Q: How does an antibody grip a largely polar patch of helices and loops, where every buried group must trade water for a new partner? The target is a DUF6455 domain-containing protein from Donghicola.

Target sequence: MSVSERYDHHAKLVANMADTLGVDLLERMQRGELDGEDLRQMVHKCTGCTSPCDCANWLDANAQGSEVAPSYCRNADTFEQMKG

Starting antibody Fv: VH: QVQLQQSGAELMKPGASVKISCKSTGYNITDAYIEWIKQRPGHGLEWIGEISPFGDFSNYNEKFKGKATFTADTSSNTAYMQLSSLTFEDSAVYYCARRNHDDEYVPLAYWGQGTSVTVSS VL: DIVMTQSPSSLSASLGGRVTITCKASQDIGKNNGWYQHRPGKGPRLLIHYGDKLLPGIPSRFSGGGSGRDYSFNISNLEPEDIATYYCLQHHKLYTFGGGTKLEIK

Computed backbone of the complex, before any changes:
């Protein structure tokens, strides 16, 4: 997988995590509460995940939703700040 | 072929600062986090911390906060670690390392050759 | 802050013998466990990742196992080049090495 493909994979993971946590990233961007640089930083943090297999399994197991991200998620604090 | 080439050995006095470089070839440093590890005889391997792709973020082992500072220069494809206020306990071999290049995650798969820092009066 | 407790801290064994090294994690880390070899005068080398997956080029006499909080590492048919210090690693959240096991061959 190229660097671009890994970035895209993790962008999808960030989006899936947001959906699972009930966070609408596109809505926040449209409101000016999250800019493109913020999103890029979230994806770059995710590319550093040391537990990608666990993340995929967690997302599958929590497809119905979750109140909190996994503790190992590099974006856990960011998502917590975003949750209403 | 992925290679991490570190700067040469350093002989330092207590209280000084030293900057260790880790130049990447075969890939861009923006491909992955660069991890820093300390190896001190009798103390084993210790994870010092890491710097994100593009150098935007660093995470530090709490033990090394204030001791180590990470930077990156994407134009030279080089990551750096600065150690400040050196003491005899900072005498060690320091490594940079990163994950593998492939999709399946393999932690700390590529290692630099190590940089020996000796702190002596 | 995940702690990896590695045992034993040192051990001695005969050529052709077998050794077992263990690590216990302070919390569930799943299969996010690796094992490193550090020979005198060399840099660390990854042998096992994701609990039991052998890296390409690593002899099959090295093996790993475990999940949850309990992990083991085995070397069979010990050879002189196996004189090294061995470290477990957790990568469930960031990185933590175990304290290491110094292997000597008598």
């Amino acid at each position: 997988m190229s660097v671009s493909e890994r970035y895209d994979h993790h962008a999808k993971l960030v989006a899936n995590m947001a959906d699972t946590l009930g966070v609408d990233l596109l809505e926040r961007m449209q409101r000016g509460e999250l800019d493109g640089e913020d999103l890029r930083q979230m994806v770059h943090k995710c590319t550093g995940c040391t537990s990608p297999c666990d993340c995929a399994n967690w997302l599958d197991a929590n497809a119905q939703g979750s109140e909190v991200a996994p503790s190992y998620c590099r974006n856990a604090d960011t998502f917590e700040q975003m949750k209403g | 072929q992925v290679q991490l080439q570190q700067s040469g050995a350093e002989l330092m006095k207590p209280g000084a600062s030293v900057k260790i470089s880790c130049k990447s070839t075969g890939y861009n440093i923006t491909d992955a986090y660069i991890e820093w590890i300390k190896q001190r005889p009798g103390h084993g391997l210790e994870w010092i911390g890491e710097i994100s792709p593009f150098g935007d973020f660093s995470n530090y082992n709490e033990k090394f906060k204030g001791k180590a500072t990470f930077t990156a220069d994407t134009s030279s494809n080089t990551a750096y670690m600065q150690l400040s206020s050196l003491t005899f306990e900072d005498s060690a071999v320091y490594y940079c390392a990163r994950r593998n290049h492939d999709d399946e995650y393999v932690p700390l798969a590529y290692w630099g050759q190590g940089t020996s820092v000796t702190v002596s009066s | 802050d995940i702690v990896m407790t590695q045992s034993p801290s040192s051990l001695s064994a005969s050529l052709g013998g077998r050794v077992t090294i263990t690590c216990k994690a302070s919390q569930d880390i799943g299969k996010n466990n690796g094992w490193y070899q550090h020979r005198p005068g060399k840099g660390p080398r990854l042998l096992i990742h994701y609990g039991d997956k052998l890296l390409p080029g690593i002899p099959s006499r090295f093996s790993g196992g475990g999940s949850g909080r309990d992990y083991s590492f085995n070397i069979s048919n010990l050879e002189p080049e196996d004189i090294a210090t061995y470290y477990c690693l957790q990568h469930h959240k960031l990185y933590t090495f175990g304290g290491g096991t110094k292997l000597e061959i008598k």

A: It needs to match both shape and chemistry. Every structure and binding outcome here is predicted, not measured. Binder residues carry VH or VL, all others belong to the target, and numbering is sequential along each chain.

Q: Does VH D103V strengthen, weaken or preserve binding?

A: Preserves it, by this estimate. The valine, in CDR-H3, lies against target Met1, Arg6 and His9. The starting design has no reliable pose, so what the aspartate does is unknown. The replacement is not kept.

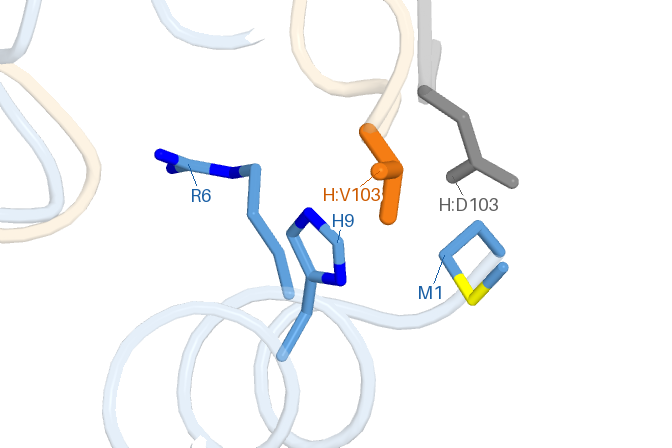
VH D103V, with the old side chain gray, the new one orange, and target Met1, Arg6 and His9 blue. Throughout, dashed lines are the polar contacts of just the one model drawn; the text counts only contacts that most of the models share.

Q: What is the expected effect of VH D31S/Y33W/D56S/H101G?

A: Essentially none is expected. The backbones of VH Ser31 and VH Gly101 hydrogen-bond to target Arg6. VH Trp33 rests on Lys45 and Gly48 and bonds to Thr47, while VH Ser56 grazes Gln41. These plausible contacts bring no advantage, and the starting design stays.

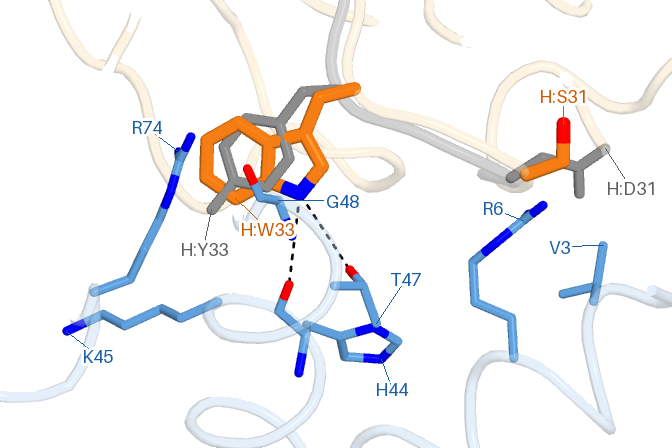
VH Y33W/D31S near target Arg6, Lys45, Thr47 and Gly48.

Q: Would VH E50M/N59H/R99Q with VL Y95A be a gain or a loss?

A: A predicted loss. The set removes two charges and a tyrosine ring, but neither this design nor the start docks convincingly, so contacts cannot explain the decline.

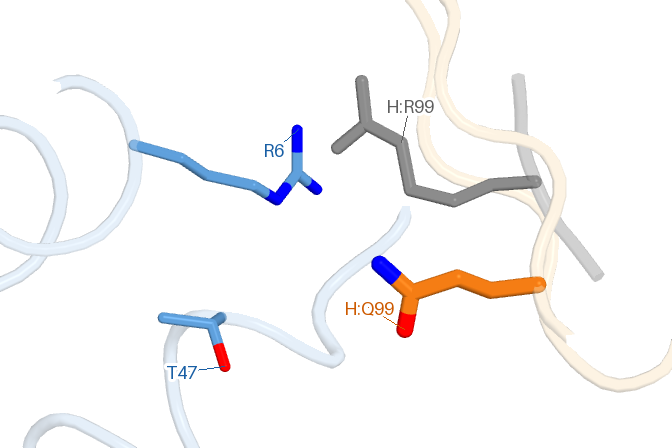
VH R99Q with target Arg6 and Thr47.

Q: Does VH N59D leave binding better or worse?

A: Better, in the prediction. A defined pose appears, in which VH Asp59 of CDR-H2 forms a salt bridge with target Arg74. Aspartate has nearly the shape of asparagine, so the added charge probably helps locate the antibody. This becomes the best design so far.

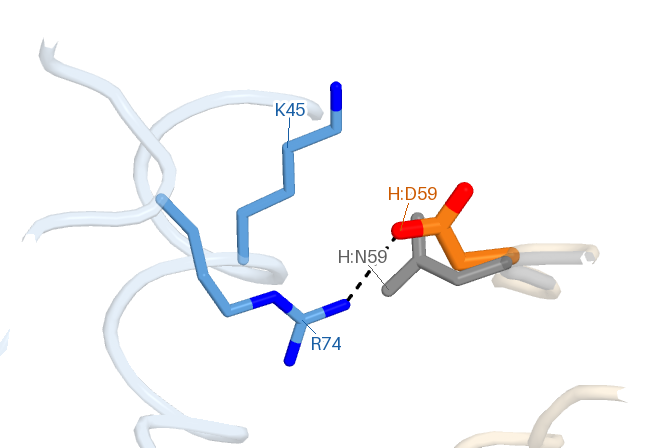
VH N59D beside target Lys45 and Arg74, with the old binder laid onto the new pose.

Q: Building on that, what is your estimate for VH F57P?

A: It greatly weakens binding, by this estimate. VH Phe57 lies across Gln41, His44 and Lys45 on a target helix, and with proline no dependable pose remains. Proline likely cannot cover that surface, and may also distort the CDR-H2 backbone.

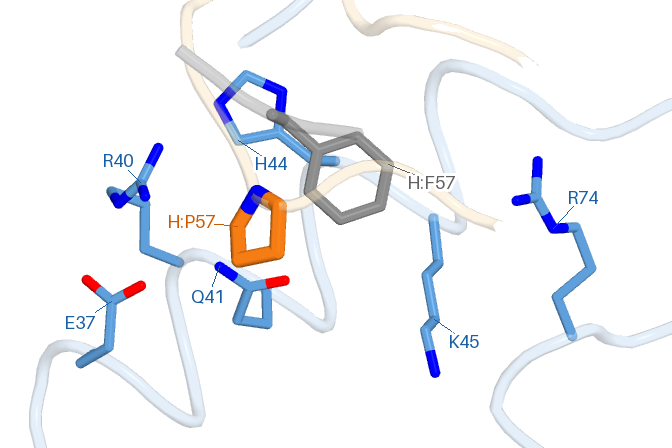
VH F57P near target Gln41, His44 and Lys45, with the variant laid onto the earlier pose.

Q: What should I expect from VH D59Q?

A: It is expected to diminish binding sharply. The salt bridge to target Arg74 goes, and the docking becomes uncertain. A neutral amide, whether this glutamine or the original asparagine, apparently offers too little in its place.

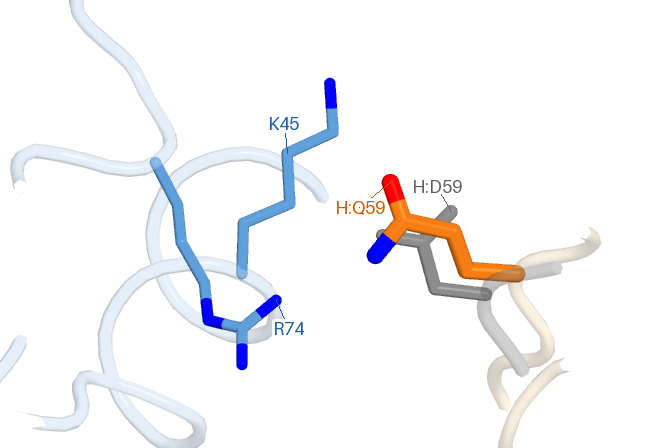
VH D59Q with target Lys45 and Arg74.

Q: Is VH R99H/H101W with VL H92V/K93T a gain or a loss?

A: A large predicted loss. Beforehand, VH Arg99 bonds to the backbone of target Gly48 and Cys49, and VH His101 leans on Arg6. In CDR-L3, VL His92 bonds to Ser51 and Ser71, VL Lys93 bonds to the Cys73 backbone, and both touch Tyr72. Afterwards there is no settled pose, and no single replacement can be blamed.

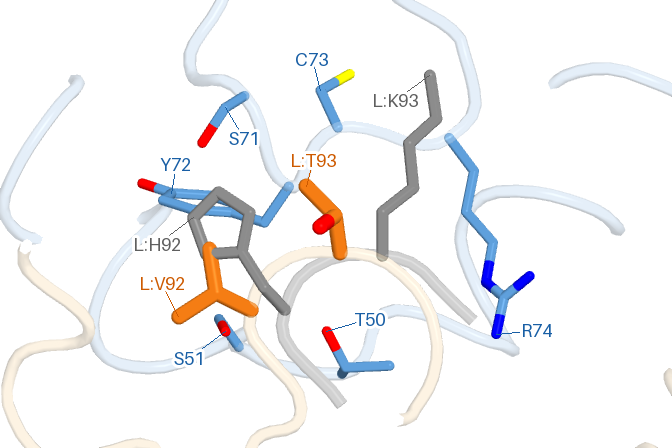
VL H92V/K93T near target Ser51, Ser71, Tyr72 and Cys73.

Q: Is VH H101E with VL H92Y/K93H better or worse than the best design so far?

A: Worse, as modelled. VH Glu101 gains a salt bridge to target Arg6, and VL Tyr92 keeps the histidine's hydrogen bonds. VL His93 touches Tyr72 and Arg74 but lacks the lysine's bond to Cys73, while VH Arg99 comes close to the likewise positive Arg74. These mixed changes leave the cause unclear, but show that adding a salt bridge guarantees nothing.

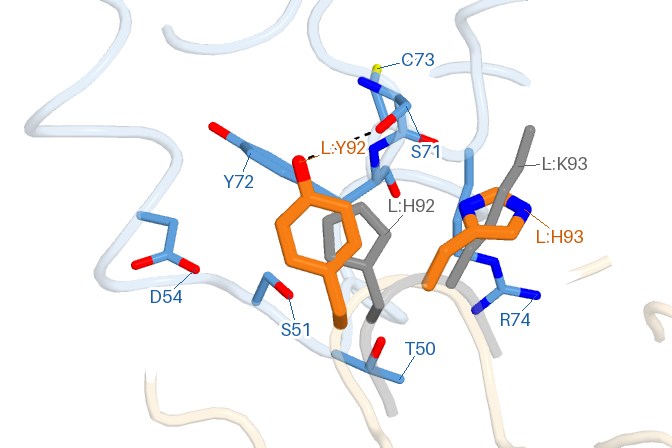
VL H92Y/K93H beside target Ser71, Tyr72, Cys73 and Arg74.

Q: Does VH S52Y/F57T/D59E with VL H92Q strengthen, weaken or preserve binding?

A: Weakens it greatly, by this estimate, and the antibody can no longer be placed reliably. VH Ser52 only brushes target His44, but the other positions supply the ring on the helix, the Arg74 salt bridge and the bonds to Ser51 and Ser71. Keeping a negative charge at VH 59 is not enough in this combination.

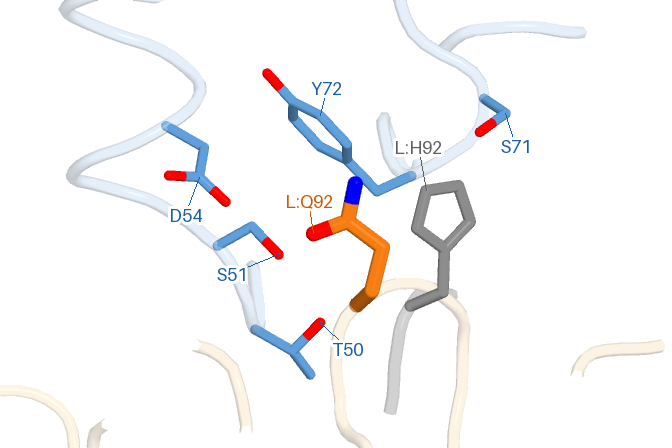
VL H92Q with target Ser51, Ser71 and Tyr72.

Q: What is the expected effect of VH E50K/Y105F with VL N32P/L94H?

A: It is expected to diminish binding severely, leaving no trustworthy pose. VH Glu50 pairs with target Arg74, so lysine could turn attraction into repulsion. Also at stake are the VH Tyr105 contact with Pro52, the VL Asn32 bond to Asp54, and the VL Leu94 contacts with Thr50 and Arg74. Their contributions cannot be separated.

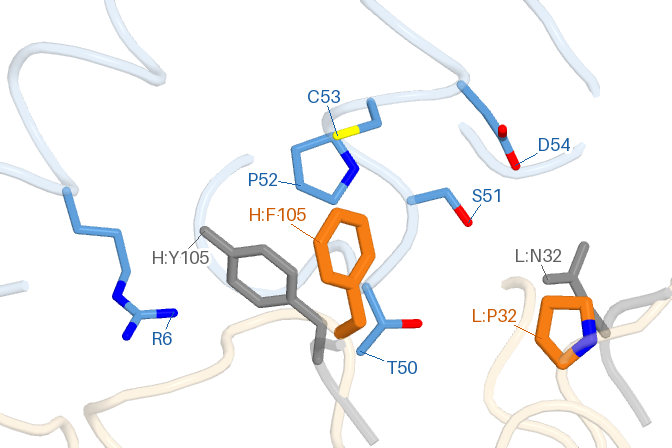
VH Y105F and VL N32P near target Pro52 and Asp54.

Q: Would VL H91Y/K93H/Y95F be a gain or a loss?

A: A large predicted gain, and it becomes the best design so far. VL Tyr91 keeps a backbone hydrogen bond to target Thr50 and trades the histidine's other bonds for packing against that residue. VL Phe95 still touches Thr50, and VL His93 gives up the Cys73 bond but lies against both Tyr72 and Arg74. Elsewhere, VH Tyr33 switches from the His44 backbone to that of Thr47 and Gly48, VH Asp56 loses its Arg40 salt bridge, and VH Arg99 nears Arg74. A closer CDR-L3 fit may outweigh the costs, though the credit belongs to the set.

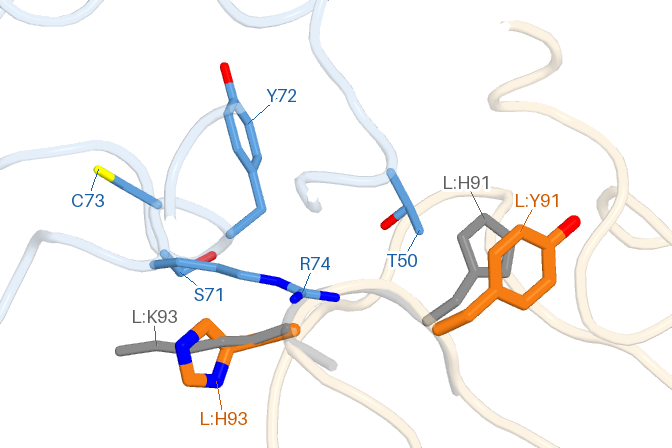
VL K93H/H91Y with target Thr50, Tyr72 and Arg74.

Q: Does VH E50M/F54Y with VL Y91F/L94I leave binding better or worse than that?

A: Far worse, in the prediction. VH Met50 touches target Gly48 instead of pairing with Arg74, and VH Asp59 loses its bridge to Arg74 too. VL Ile94 scarcely reaches that arginine, where leucine packs against it. VL Phe91 keeps only its backbone bond to Thr50, while VH Tyr54 retains the Val3 contact. Dismantling the surroundings of Arg74 is a plausible cause.

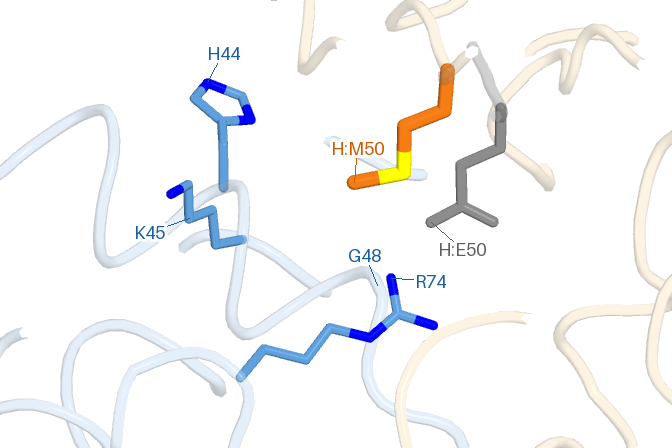
VH E50M near target Gly48 and Arg74.

Q: What is your estimate for VL H92Y alone?

A: It weakens binding, by this estimate. Tyrosine keeps the bond to target Ser71 and the packing against Ser71 and Tyr72, but loses the bond to the Tyr72 backbone. VL His93 takes over that bond and leaves Arg74, and VL Asn32 lets go of Ser51. The larger ring seems to unsettle its neighbours.

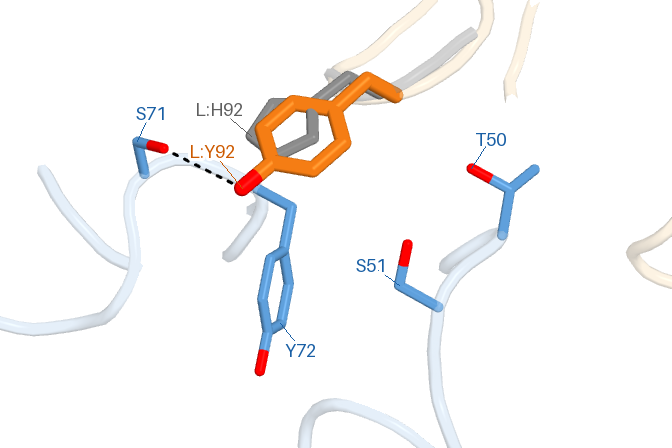
VL H92Y beside target Ser51, Ser71 and Tyr72.

Q: What effect is expected from VH D59W?

A: Little or none is expected. VH Asp59 here forms salt bridges with target Lys45 and Arg74, and tryptophan lies against both instead. A broad aromatic face suits long cationic side chains, so packing may compensate for the lost charge. Aspartate stays.

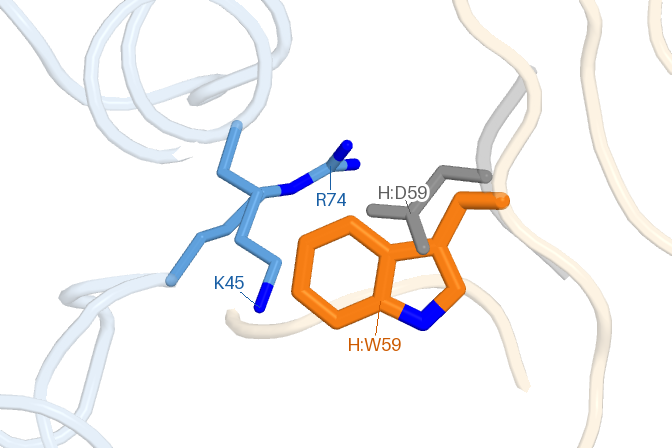
VH D59W with target Lys45 and Arg74.

Q: Is VH Y33P/F57Y/D59N/E104D a gain or a loss?

A: A large predicted loss, with a shifted pose. VH Pro33 lacks the tyrosine's hydrogen bonds to target Thr47 and Gly48, VH Tyr57 misses Gln41, and VH Asn59 hardly meets Arg74. VH Asp104 finds no steady partner, whereas glutamate touches Thr50, Pro52 and Cys53. Some losses may follow from the shift rather than the local replacement.

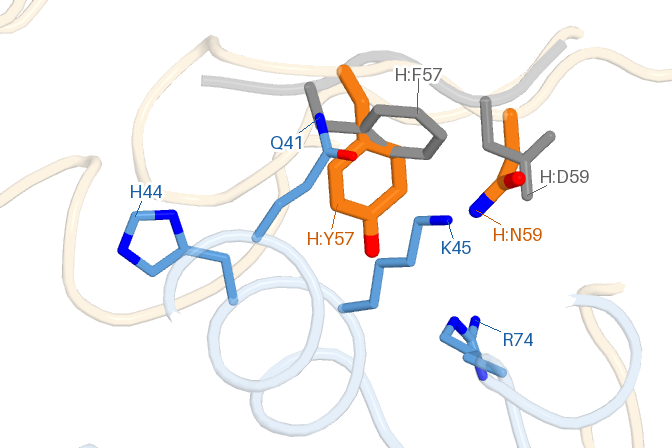
VH F57Y/D59N near target Gln41, His44, Lys45 and Arg74, with the old binder laid onto the new pose.

Q: Is VH A32G/I34M/E104D with VL N32K better or worse than the best design so far?

A: Better, as modelled, and all four are kept. VH Asp104 gives up target Cys53 but stays against Thr50 and Pro52 and forms a salt bridge with Arg6. VL Lys32 retains the Ser51 bond and adds one to the Thr50 backbone, although VL Phe95 leaves Thr50. VH positions 32 and 34 make no lasting contact before or after, but may adjust the loops, since VH Tyr33 now bonds to Arg6 and VH Phe54 reaches Tyr7 and His44. The same VH Asp104 thus behaves differently in different company.

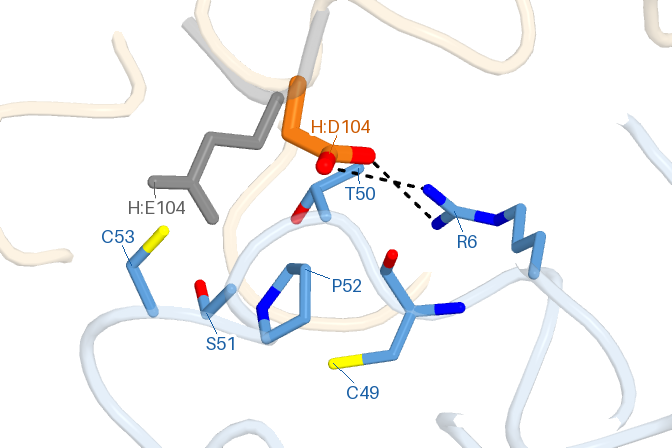
VH E104D with target Arg6, Thr50, Pro52 and Cys53.

Q: Does VH F57V/D104N with VL Y91A/L94S strengthen, weaken or preserve binding?

A: Weakens it greatly, by this estimate. VH Val57 reaches only target His44, VL Ala91 keeps just its backbone bond to Thr50, and VL Ser94 merely skims Arg74, which also loses VH Asp59. Neutral VH Asn104 drops the Arg6 bridge. New salt bridges, from VH Asp103 to Arg6 and VL Lys32 to Asp54, apparently cannot repay these losses.

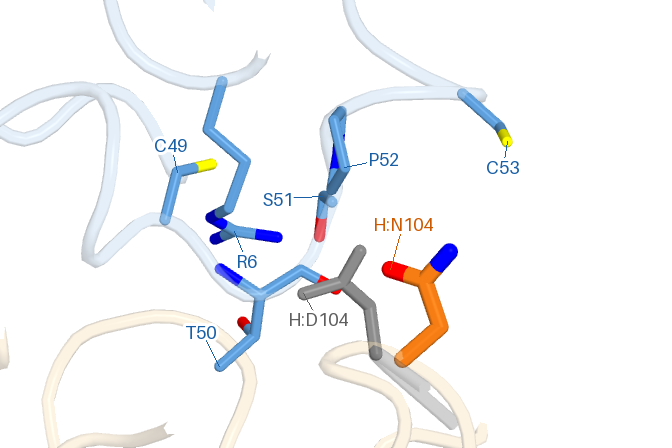
VH D104N near target Arg6, Thr50 and Pro52.

Q: What is the expected effect of VH Y33M/F57T/R99Y?

A: It is expected to diminish binding sharply, and the pose moves. VH Met33 touches target Gly48 but lacks the bonds to Arg6 and Thr47, and VH Thr57 retains only Lys45. VH Tyr99 removes a positive charge near Arg74, but also the bond to the Gly48 backbone. Any relief from repulsion appears to be outweighed.

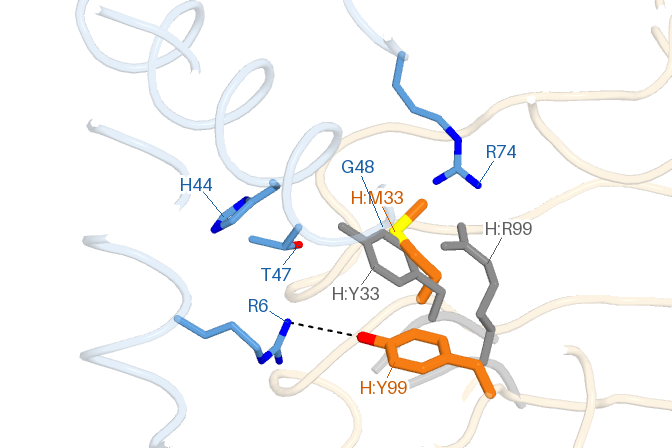
VH Y33M/R99Y beside target Arg6, Thr47, Gly48 and Arg74, with the old binder laid onto the new pose.

Q: Which design is best overall?

A: The one carrying VH A32G/I34M/N59D/E104D and VL N32K/H91Y/K93H/Y95F. It is predicted to bind far better than the start, with a confidently modelled interface.

Its sequence: VH: QVQLQQSGAELMKPGASVKISCKSTGYNITDGYMEWIKQRPGHGLEWIGEISPFGDFSDYNEKFKGKATFTADTSSNTAYMQLSSLTFEDSAVYYCARRNHDDDYVPLAYWGQGTSVTVSS VL: DIVMTQSPSSLSASLGGRVTITCKASQDIGKKNGWYQHRPGKGPRLLIHYGDKLLPGIPSRFSGGGSGRDYSFNISNLEPEDIATYYCLQYHHLFTFGGGTKLEIK

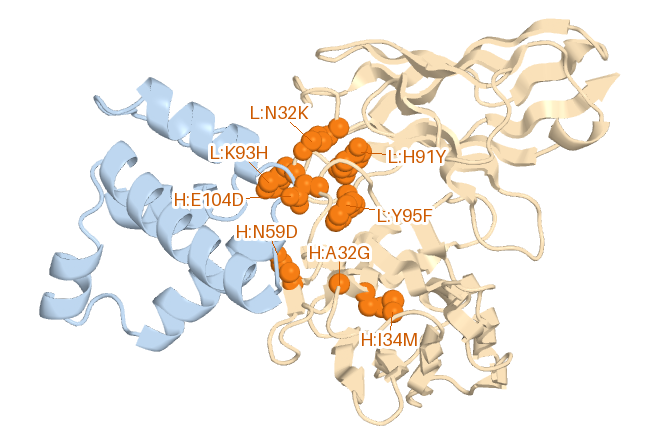
The whole final complex, with the target pale blue, the binder pale orange, and side chains that differ from the start as orange spheres.

Q: So what does this target want from a binder?

A: The predictions favor surrounding target Arg74 with the acids VH Glu50 and VH Asp59, plus packing from VL His93 and VL Leu94. Tryptophan is tolerated at VH 59, whereas neutral amides fare poorly. Acids also meet the other arginines of the site, VH Asp104 at Arg6 and VH Asp56 at Arg40.

They also favor rings: VH Phe57 across Gln41, His44 and Lys45, VH Phe54 against Val3 and Tyr7, and VH Tyr33 with its hydroxyl available near Arg6 and Thr47. On the target's loops, they prefer VL Tyr91 at Thr50, a hydrogen-bond donor such as VL Lys32 by Thr50 and Ser51, and histidine over tyrosine at VL 92, beside Ser71 and Tyr72.

They argue against proline at VH 57 and, less directly, against shrinking the packing residues or removing the acid at VH 50. Among these preferences, only those at VH 57, VH 59 and VL 92 rest on single replacements; the others are inferred from combinations and modelled contacts.